How do you cover a patch of exposed hydrophobic side chains when it is bordered by charges of both signs? That is the problem at this largely helical site on ATP synthase subunit delta from Buchnera aphidicola subsp. Schizaphis graminum, where phenylalanines and isoleucines lie close to lysines and acidic residues. The structures and effects described here all come from computational prediction, and none has been confirmed by experiment.

The target sequence is: MSVLDTIARPYAKAIFELAIENQSIEKWKKTLIFINEIIRSKKIEKFLSGSLSPSYLSSFFIFVAGDHIDKDARNLIKLLAENQRFKIFNNILRQFLKLETSYQGNTIIELISAYSLQEHEIIDIRCILQKIFLSKIKFIYKIDHQILDGIIIKKADTVFDFSVRSYLKQLSDVLNF

The starting 75-residue minibinder is: HESEEARDQRIYQLFINAIEGRRRRVAKGEASDEQLLTFARALPLLQQFVAQNPTAPQKLRERLAEMKATVEANQ

The two are predicted to dock like this:
């Protein structure tokens, strides 16, 4: 993995998390590919290699992209211009596509509880775990009456215990990221 | 897999389309203050780009002239 890929990964992750939250992964993929096609032009690359201020650089791309991008994409363009990160845009796209591929590979999660979980609880847990693992979640449900109350969430060899005393603390920590 | 010339022609067409759509909105008085600012800022950048690329199509040069006139009319 290159140094540029390492710098790009946080940007790609942030975009992907937003895409999961807004159910817009395909829209974001198309947007990133579109912007990358403009940036890949040698004539554009040479033109932009000069010293443009962040505000002019972002105005150029927002003007060219027009109605092909929404407000979130315009904000991304402004952020990349301010941080001088357009040169790594291809790396950002590659990291996003890698996250998309991993997302399609389901993560198997055991849900172990003292009682049957209600549908809204399952939906809430799924949403939280999708953001944590950046993956689609497939549950295996188990009931274990030896648990007093709460939920044990198990991924492979890792166990997250949200039983009685730890449940609200752990959930609060996840939600305050 | 796309040739450089094919990509260049798509880029030129993107610029043409952007100018046409934005100029219509500005001329109709339908552009927000932010859209007007972006429109005015893009003009010198596009002019510089075309000056650096003599193979830019005549249609793009014509649209730039129209864009310039629209910017001047709104000053």
């Amino acid at each position: 993995m290159s140094v540029l890929d390492t710098i790009a990964r946080p940007y790609a992750k942030a975009i992907f998390e937003l895409a999961i939250e807004n159910q817009s992964i395909e829209k974001w993929k198309k947007t990133l590919i579109f912007i990358n096609e403009i940036i890949r032009s040698k004539k554009i690359e040479k033109f932009l290699s000069g010293s443009l201020s962040p505000s002019y650089l972002s105005s150029f791309f927002i003007f060219v992209a027009g109605d092909h991008i929404d407000k979130d994409a315009r904000n991304l363009i402004k952020l990349l211009a301010e941080n001088q990160r357009f040169k790594i845009f291809n790396n950002i796209l590659r990291q996003f596509l890698k996250l998309e591929t991993s997302y399609q590979g389901n993560t198997i999660i055991e849900l172990i509880s003292a009682y049957s979980l209600q549908e809204h609880e399952i939906i809430d847990i799924r949403c939280i775990l999708q953001k944590i693992f950046l993956s689609k979640i497939k549950f295996i449900y188990k009931i274990d009456h030896q648990i007093l109350d709460g939920i044990i969430i198990k991924k492979a060899d890792t166990v997250f215990d949200f039983s009685v005393r730890s449940y609200l603390k752990q959930l609060s920590d996840v939600l305050n990221f | 897999h796309e040739s450089e010339e094919a990509r260049d022609q798509r880029i030129y067409q993107l610029f043409i389309n952007a100018i046409e759509g934005r100029r219509r909105r500005v001329a109709k008085g339908e552009a927000s203050d932010e859209q007007l600012l972006t429109f005015a800022r893009a003009l010198p950048l596009l002019q510089q780009f075309v000056a650096q690329n003599p193979t830019a199509p005549q249609k793009l040069r014509e649209r730039l002239a129209e864009m310039k006139a629209t910017v001047e009319a709104n000053q």

The binder meets the site mainly through its first two helices. Each variant is made from the running best and compared with it, beginning with this starting design.

A18W is predicted to destabilize the complex severely. The binder's A18, in helix 1, sits against target F63, and with tryptophan there the binder cannot be placed reliably. The likely reading is that a space suited to a methyl group cannot take an indole, so alanine stays.

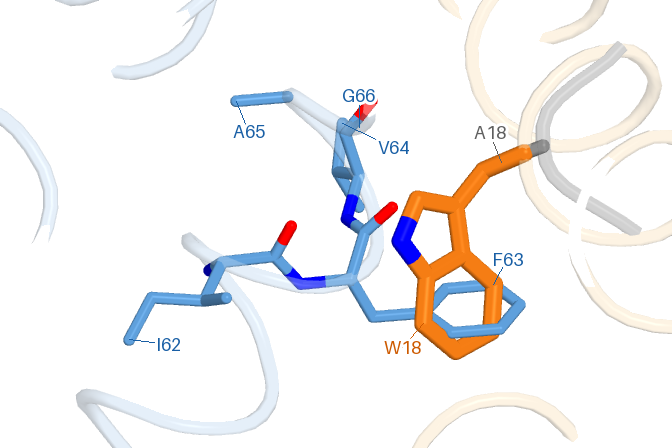
A18W laid onto the earlier design's pose near target I62, F63 and V64, with the old side chain gray, the new one orange and target residues blue. Dashes in these pictures mark polar contacts in a single prediction; only those that persist from model to model count as bonds in the text.

With A18H/L46F, the prediction is again a large destabilization. Both original residues touch target F63, A18 from helix 1 and L46 from helix 2, and the variant yields no trustworthy binding geometry. Crowding at binder position 18 would fit both results, although the larger ring at 46 may contribute. Neither mutation is kept.

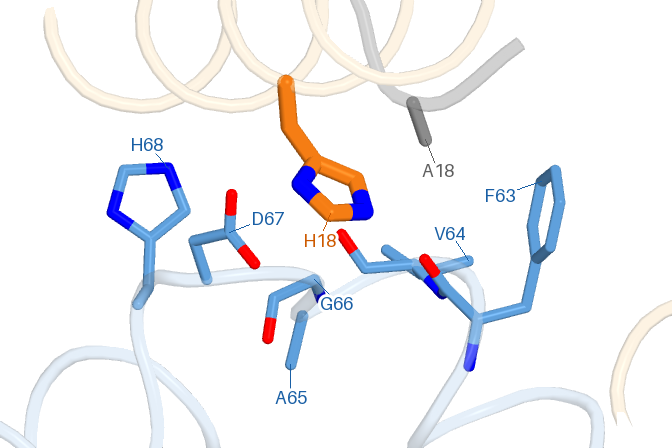
A18H laid onto the earlier design's pose near target F63, V64 and D67.

R22F is predicted to stabilize the complex. In helix 1, the arginine lies against target F63 and hydrogen bonds to the backbone of I62 and F63, whereas phenylalanine keeps only the packing. An aromatic ring may suit this nonpolar spot better than a charge that is costly to desolvate. Elsewhere, binder T38 reaches target I62, binder T55 hydrogen bonds to target K43, and binder E4 loses its salt bridge to target K42. This variant becomes the running best.

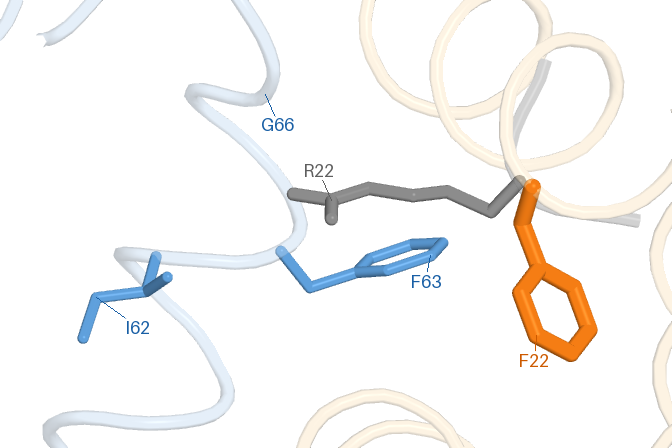
R22F beside target I62, F63 and G66.

Q48W/F49Y leaves predicted stability about where it was. In helix 2, W48 touches target F47 as the glutamine did, while Y49 retains target K43 and I44 but loses F47. A hydrogen bond to K43 also passes from binder T55 to N53. The mutations could be individually neutral or could offset each other, and neither is carried forward.

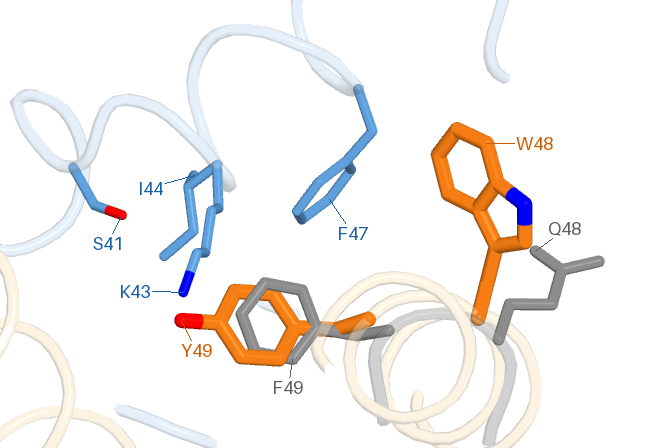
Q48W/F49Y with target K43, I44 and F47.

D8Y strongly destabilizes the modelled complex and is dropped. The aspartate in helix 1 forms a salt bridge with target K43. Tyrosine still touches that lysine and hydrogen bonds to its backbone and to target S41, while binder E4 loses contact with target K42. Apparently these neutral hydrogen bonds do not make up for replacing a compact counter-charge with a bulky ring.

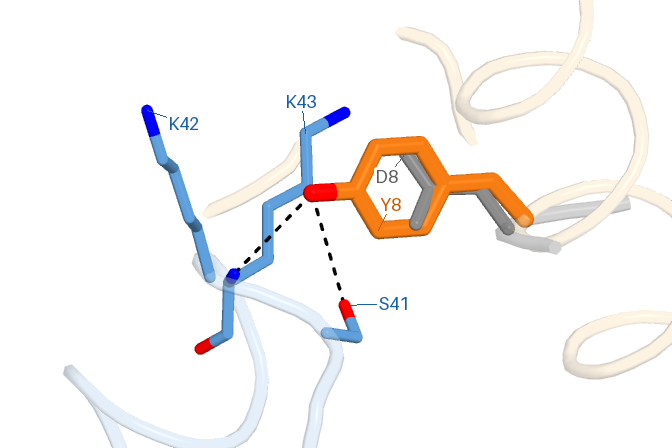
D8Y next to target S41, K42 and K43.

For F22W/T55D, the prediction is a large stabilization. The binder's W22 keeps the contact with target F63, extends to I62 and hydrogen bonds to the F63 backbone, which an indole can do and a phenyl ring cannot. In the loop after helix 2, D55 turns a hydrogen bond with target K43 into a salt bridge. Both changes make chemical sense, but their shares cannot be separated. They enter the running best together.

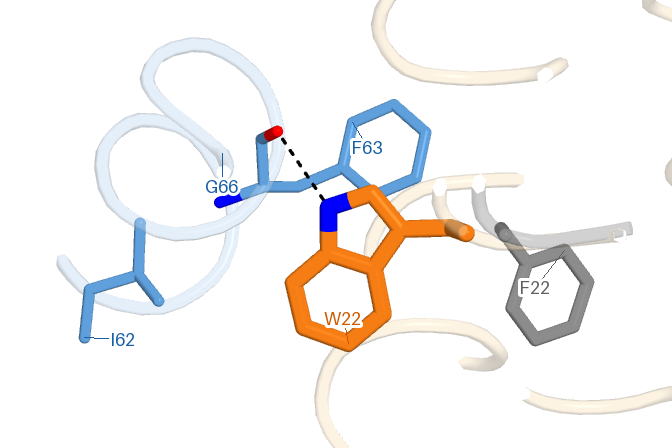
F22W alongside target I62, F63 and G66.

Q48I makes no appreciable difference to predicted stability. Either side chain rests against target F47, which suggests that extra hydrophobicity buys little at this helix 2 position. Glutamine stays.

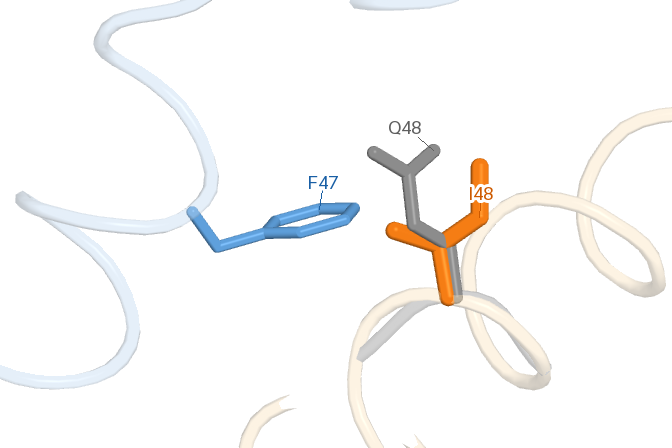
Q48I and target F47.

R7E/W22F is predicted to destabilize the complex. In helix 1, glutamate removes the like-charge pairing of binder R7 with target R40 and still touches target S41, though it brings a negative charge to the neighborhood of target E37. Phenylalanine at 22 gives up target I62 and the backbone hydrogen bond, and binder T38 loses target F63. Either mutation could be responsible, and both are set aside.

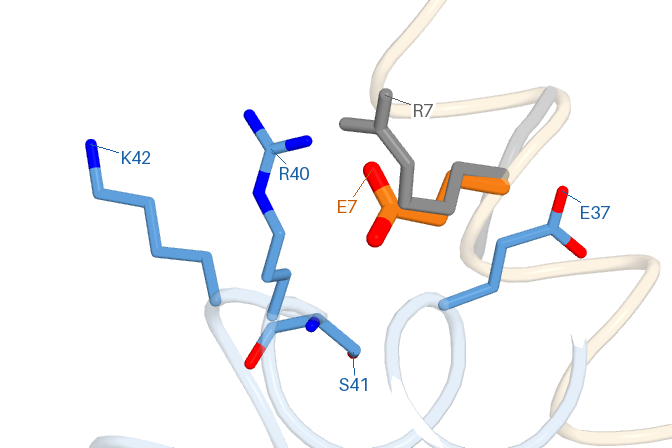
R7E among target E37, R40, S41 and K42.

T38I/Q48M is essentially neutral in the prediction. In helix 2, threonine touches target S59, I62 and F63, while isoleucine keeps only S59 and F63. Binder M48 simply takes over the contact with target F47. The greasier side chains find no new partners, and the running best stands.

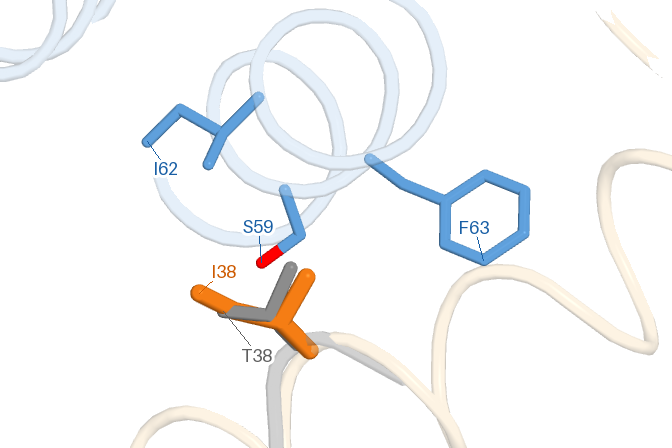
T38I facing target S59, I62 and F63.

A large predicted destabilization follows from R25H/R41V, which is not kept. In helix 1, histidine reduces a salt bridge with target D67 to a hydrogen bond. In helix 2, valine still touches target Y56 and S59. Binder L46 gains target F60, but binder L14 loses target V64, and binder W22 loses target I62 and its backbone hydrogen bond. The missing charge pair is a plausible cause, though the shorter side chain at 41 cannot be excluded.

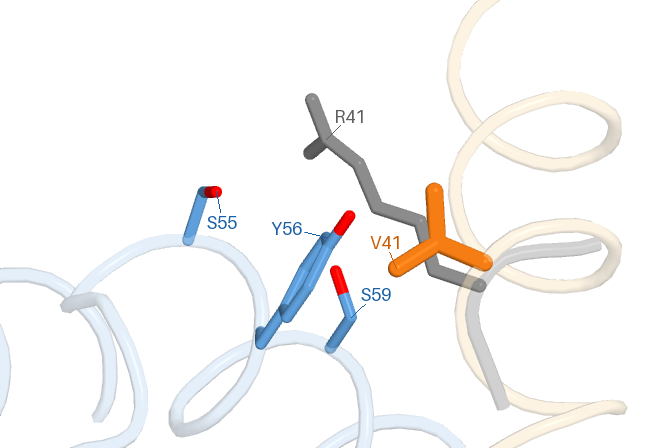
R41V near target S55, Y56 and S59.

N53T destabilizes the predicted complex. The binder's loop asparagine lies against target K43, whereas threonine hardly reaches it, perhaps because it branches closer to the backbone. Binder W22 and L46 change contacts as in the previous variant, and binder R7 leaves target S41. Asparagine is retained.

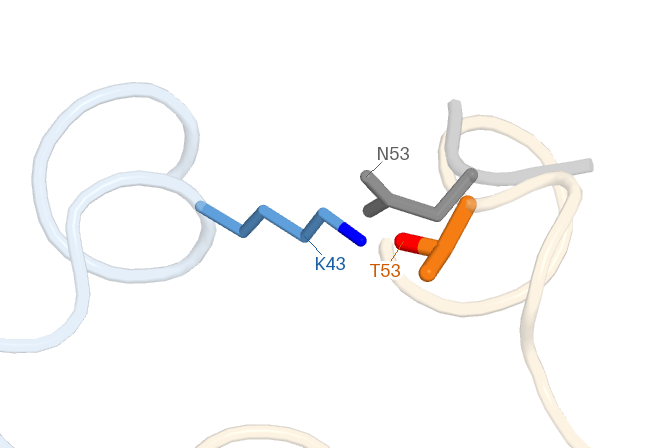
N53T beside target K43.

F49W is also expected to destabilize the complex, so phenylalanine stays. Tryptophan preserves the helix 2 contacts with target K43, I44 and F47 and even adds a hydrogen bond to the K43 backbone. Meanwhile, binder R7 and W22 lose target S41 and I62, respectively. The larger ring may shift the fit, but the contacts offer no clear explanation.

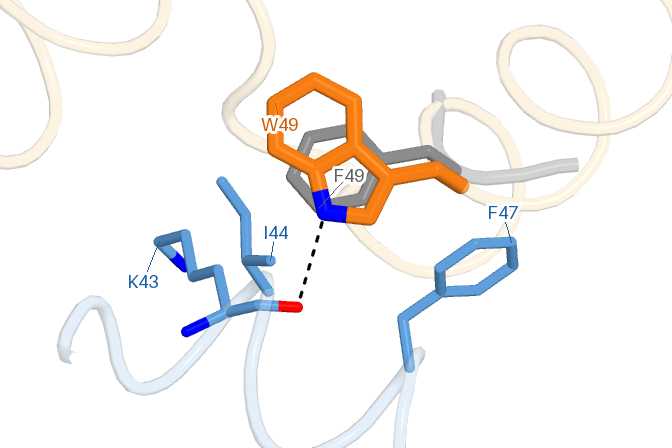
F49W with target K43, I44 and F47.

Y12W lowers the predicted stability of the complex and is discarded. The tyrosine in helix 1 hydrogen bonds to target K43, while tryptophan only leans against it, and binder W22 again loses target I62. A hydroxyl can accept a hydrogen bond from lysine and an indole NH cannot, which may account for the preference.

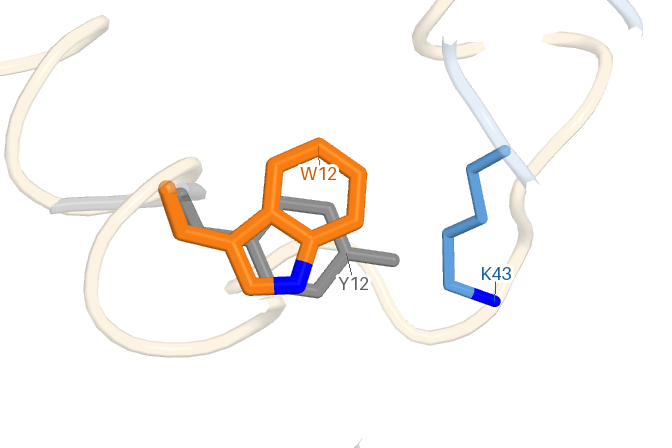
Y12W next to target K43.

F15M/F39A is predicted to stabilize the complex. Binder M15 in helix 1 keeps target F60 and V64, and binder A39 in helix 2 still touches target F63. Binder P44 now reaches target Y56, and binder L46 reaches target F60. Trimming one or both rings may let helix 2 settle more comfortably. Binder W22 loses target I62 and its backbone hydrogen bond here too, so those contacts appear dispensable in this setting. Both mutations join the running best.

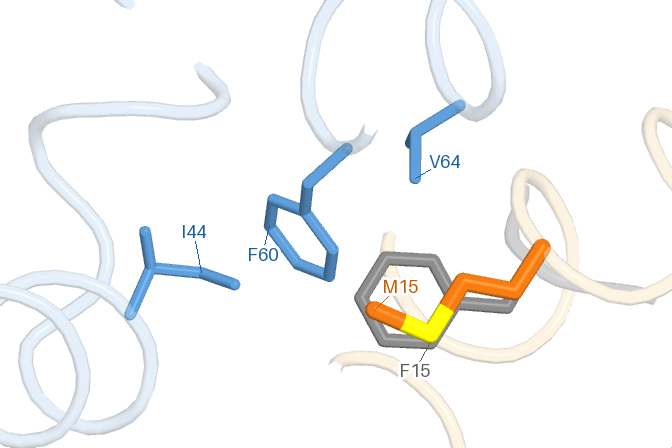
F15M among target I44, F60 and V64.

Predicted stability hardly moves with I11L/R41T. Leucine in helix 1 meets target I44 as isoleucine did, and threonine in helix 2 keeps target Y56 and adds S59. Binder R7, M15 and P44 lose target S41, F60 and Y56, respectively. Arginine thus seems unnecessary at binder position 41, which points tentatively to R25H in the earlier R25H/R41V result. The running best is unchanged.

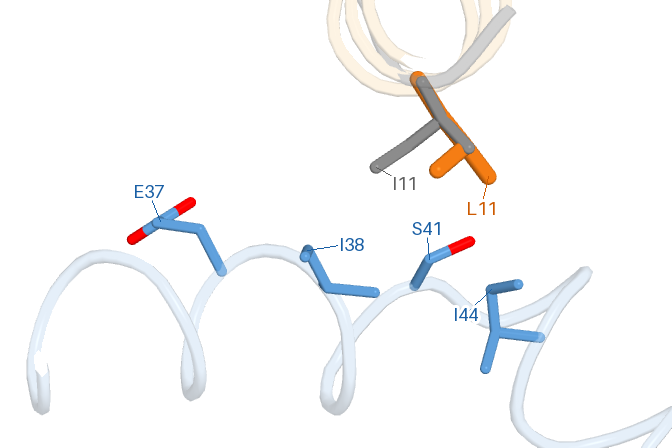
I11L near target I38, S41 and I44.

I11L/T38I neither stabilizes nor destabilizes the modelled complex noticeably, and is not adopted. Binder position 11 still touches target I44, and position 38 still touches target S59, I62 and F63. Binder Y12 gains packing against target K43, while binder R7 and M15 lose target S41 and F60. Both positions seem to tolerate modest changes in shape.

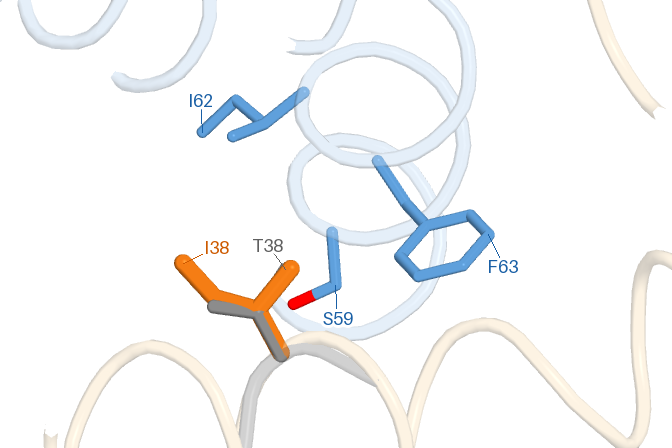
T38I alongside target S59, I62 and F63.

The best design overall carries F15M/R22W/F39A/T55D relative to the start. It has a confidently modelled interface and is predicted to form a much more stable complex.

Its sequence is: HESEEARDQRIYQLMINAIEGWRRRVAKGEASDEQLLTAARALPLLQQFVAQNPDAPQKLRERLAEMKATVEANQ

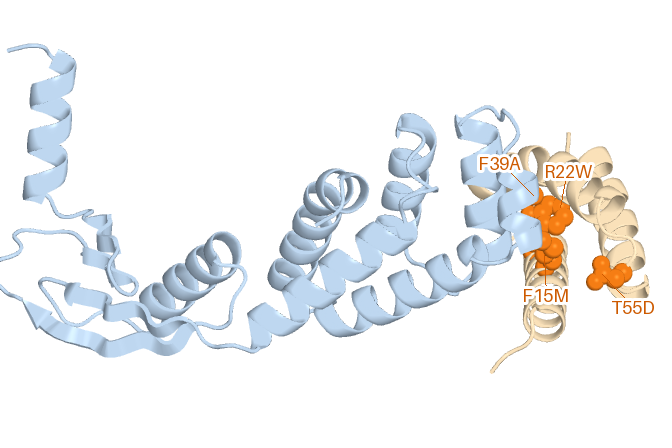
The whole final complex, with the target pale blue, the binder pale orange and the side chains that differ from the start as orange spheres.

The predictions favor a close but uncrowded hydrophobic fit around target F63, built from binder A18, I19, W22, T38, A39, A42, L46 and M67. On the binder, that means a small residue at 18, an aromatic at 22 (tryptophan in the best combinations), and M15 with A39 over a pair of phenylalanines. Binder I11, L14, L45 and F49 extend the cover across target F34, I38, I44 and F47. Binder positions 11, 38 and 48 accept the replacements tried without predicted benefit.

At the rim, the predictions favor polar, complementary partners: binder D8, Y12, N53 and D55 around target K43, and probably binder R25 opposite target D67. The best design also pairs binder R10 and E34 with target E37 and K78, though no variant tests them. The changes to avoid, as modelled, are bulk at binder position 18, tryptophan at 12 or 49, threonine at 53, and an aromatic ring in place of the acid at 8.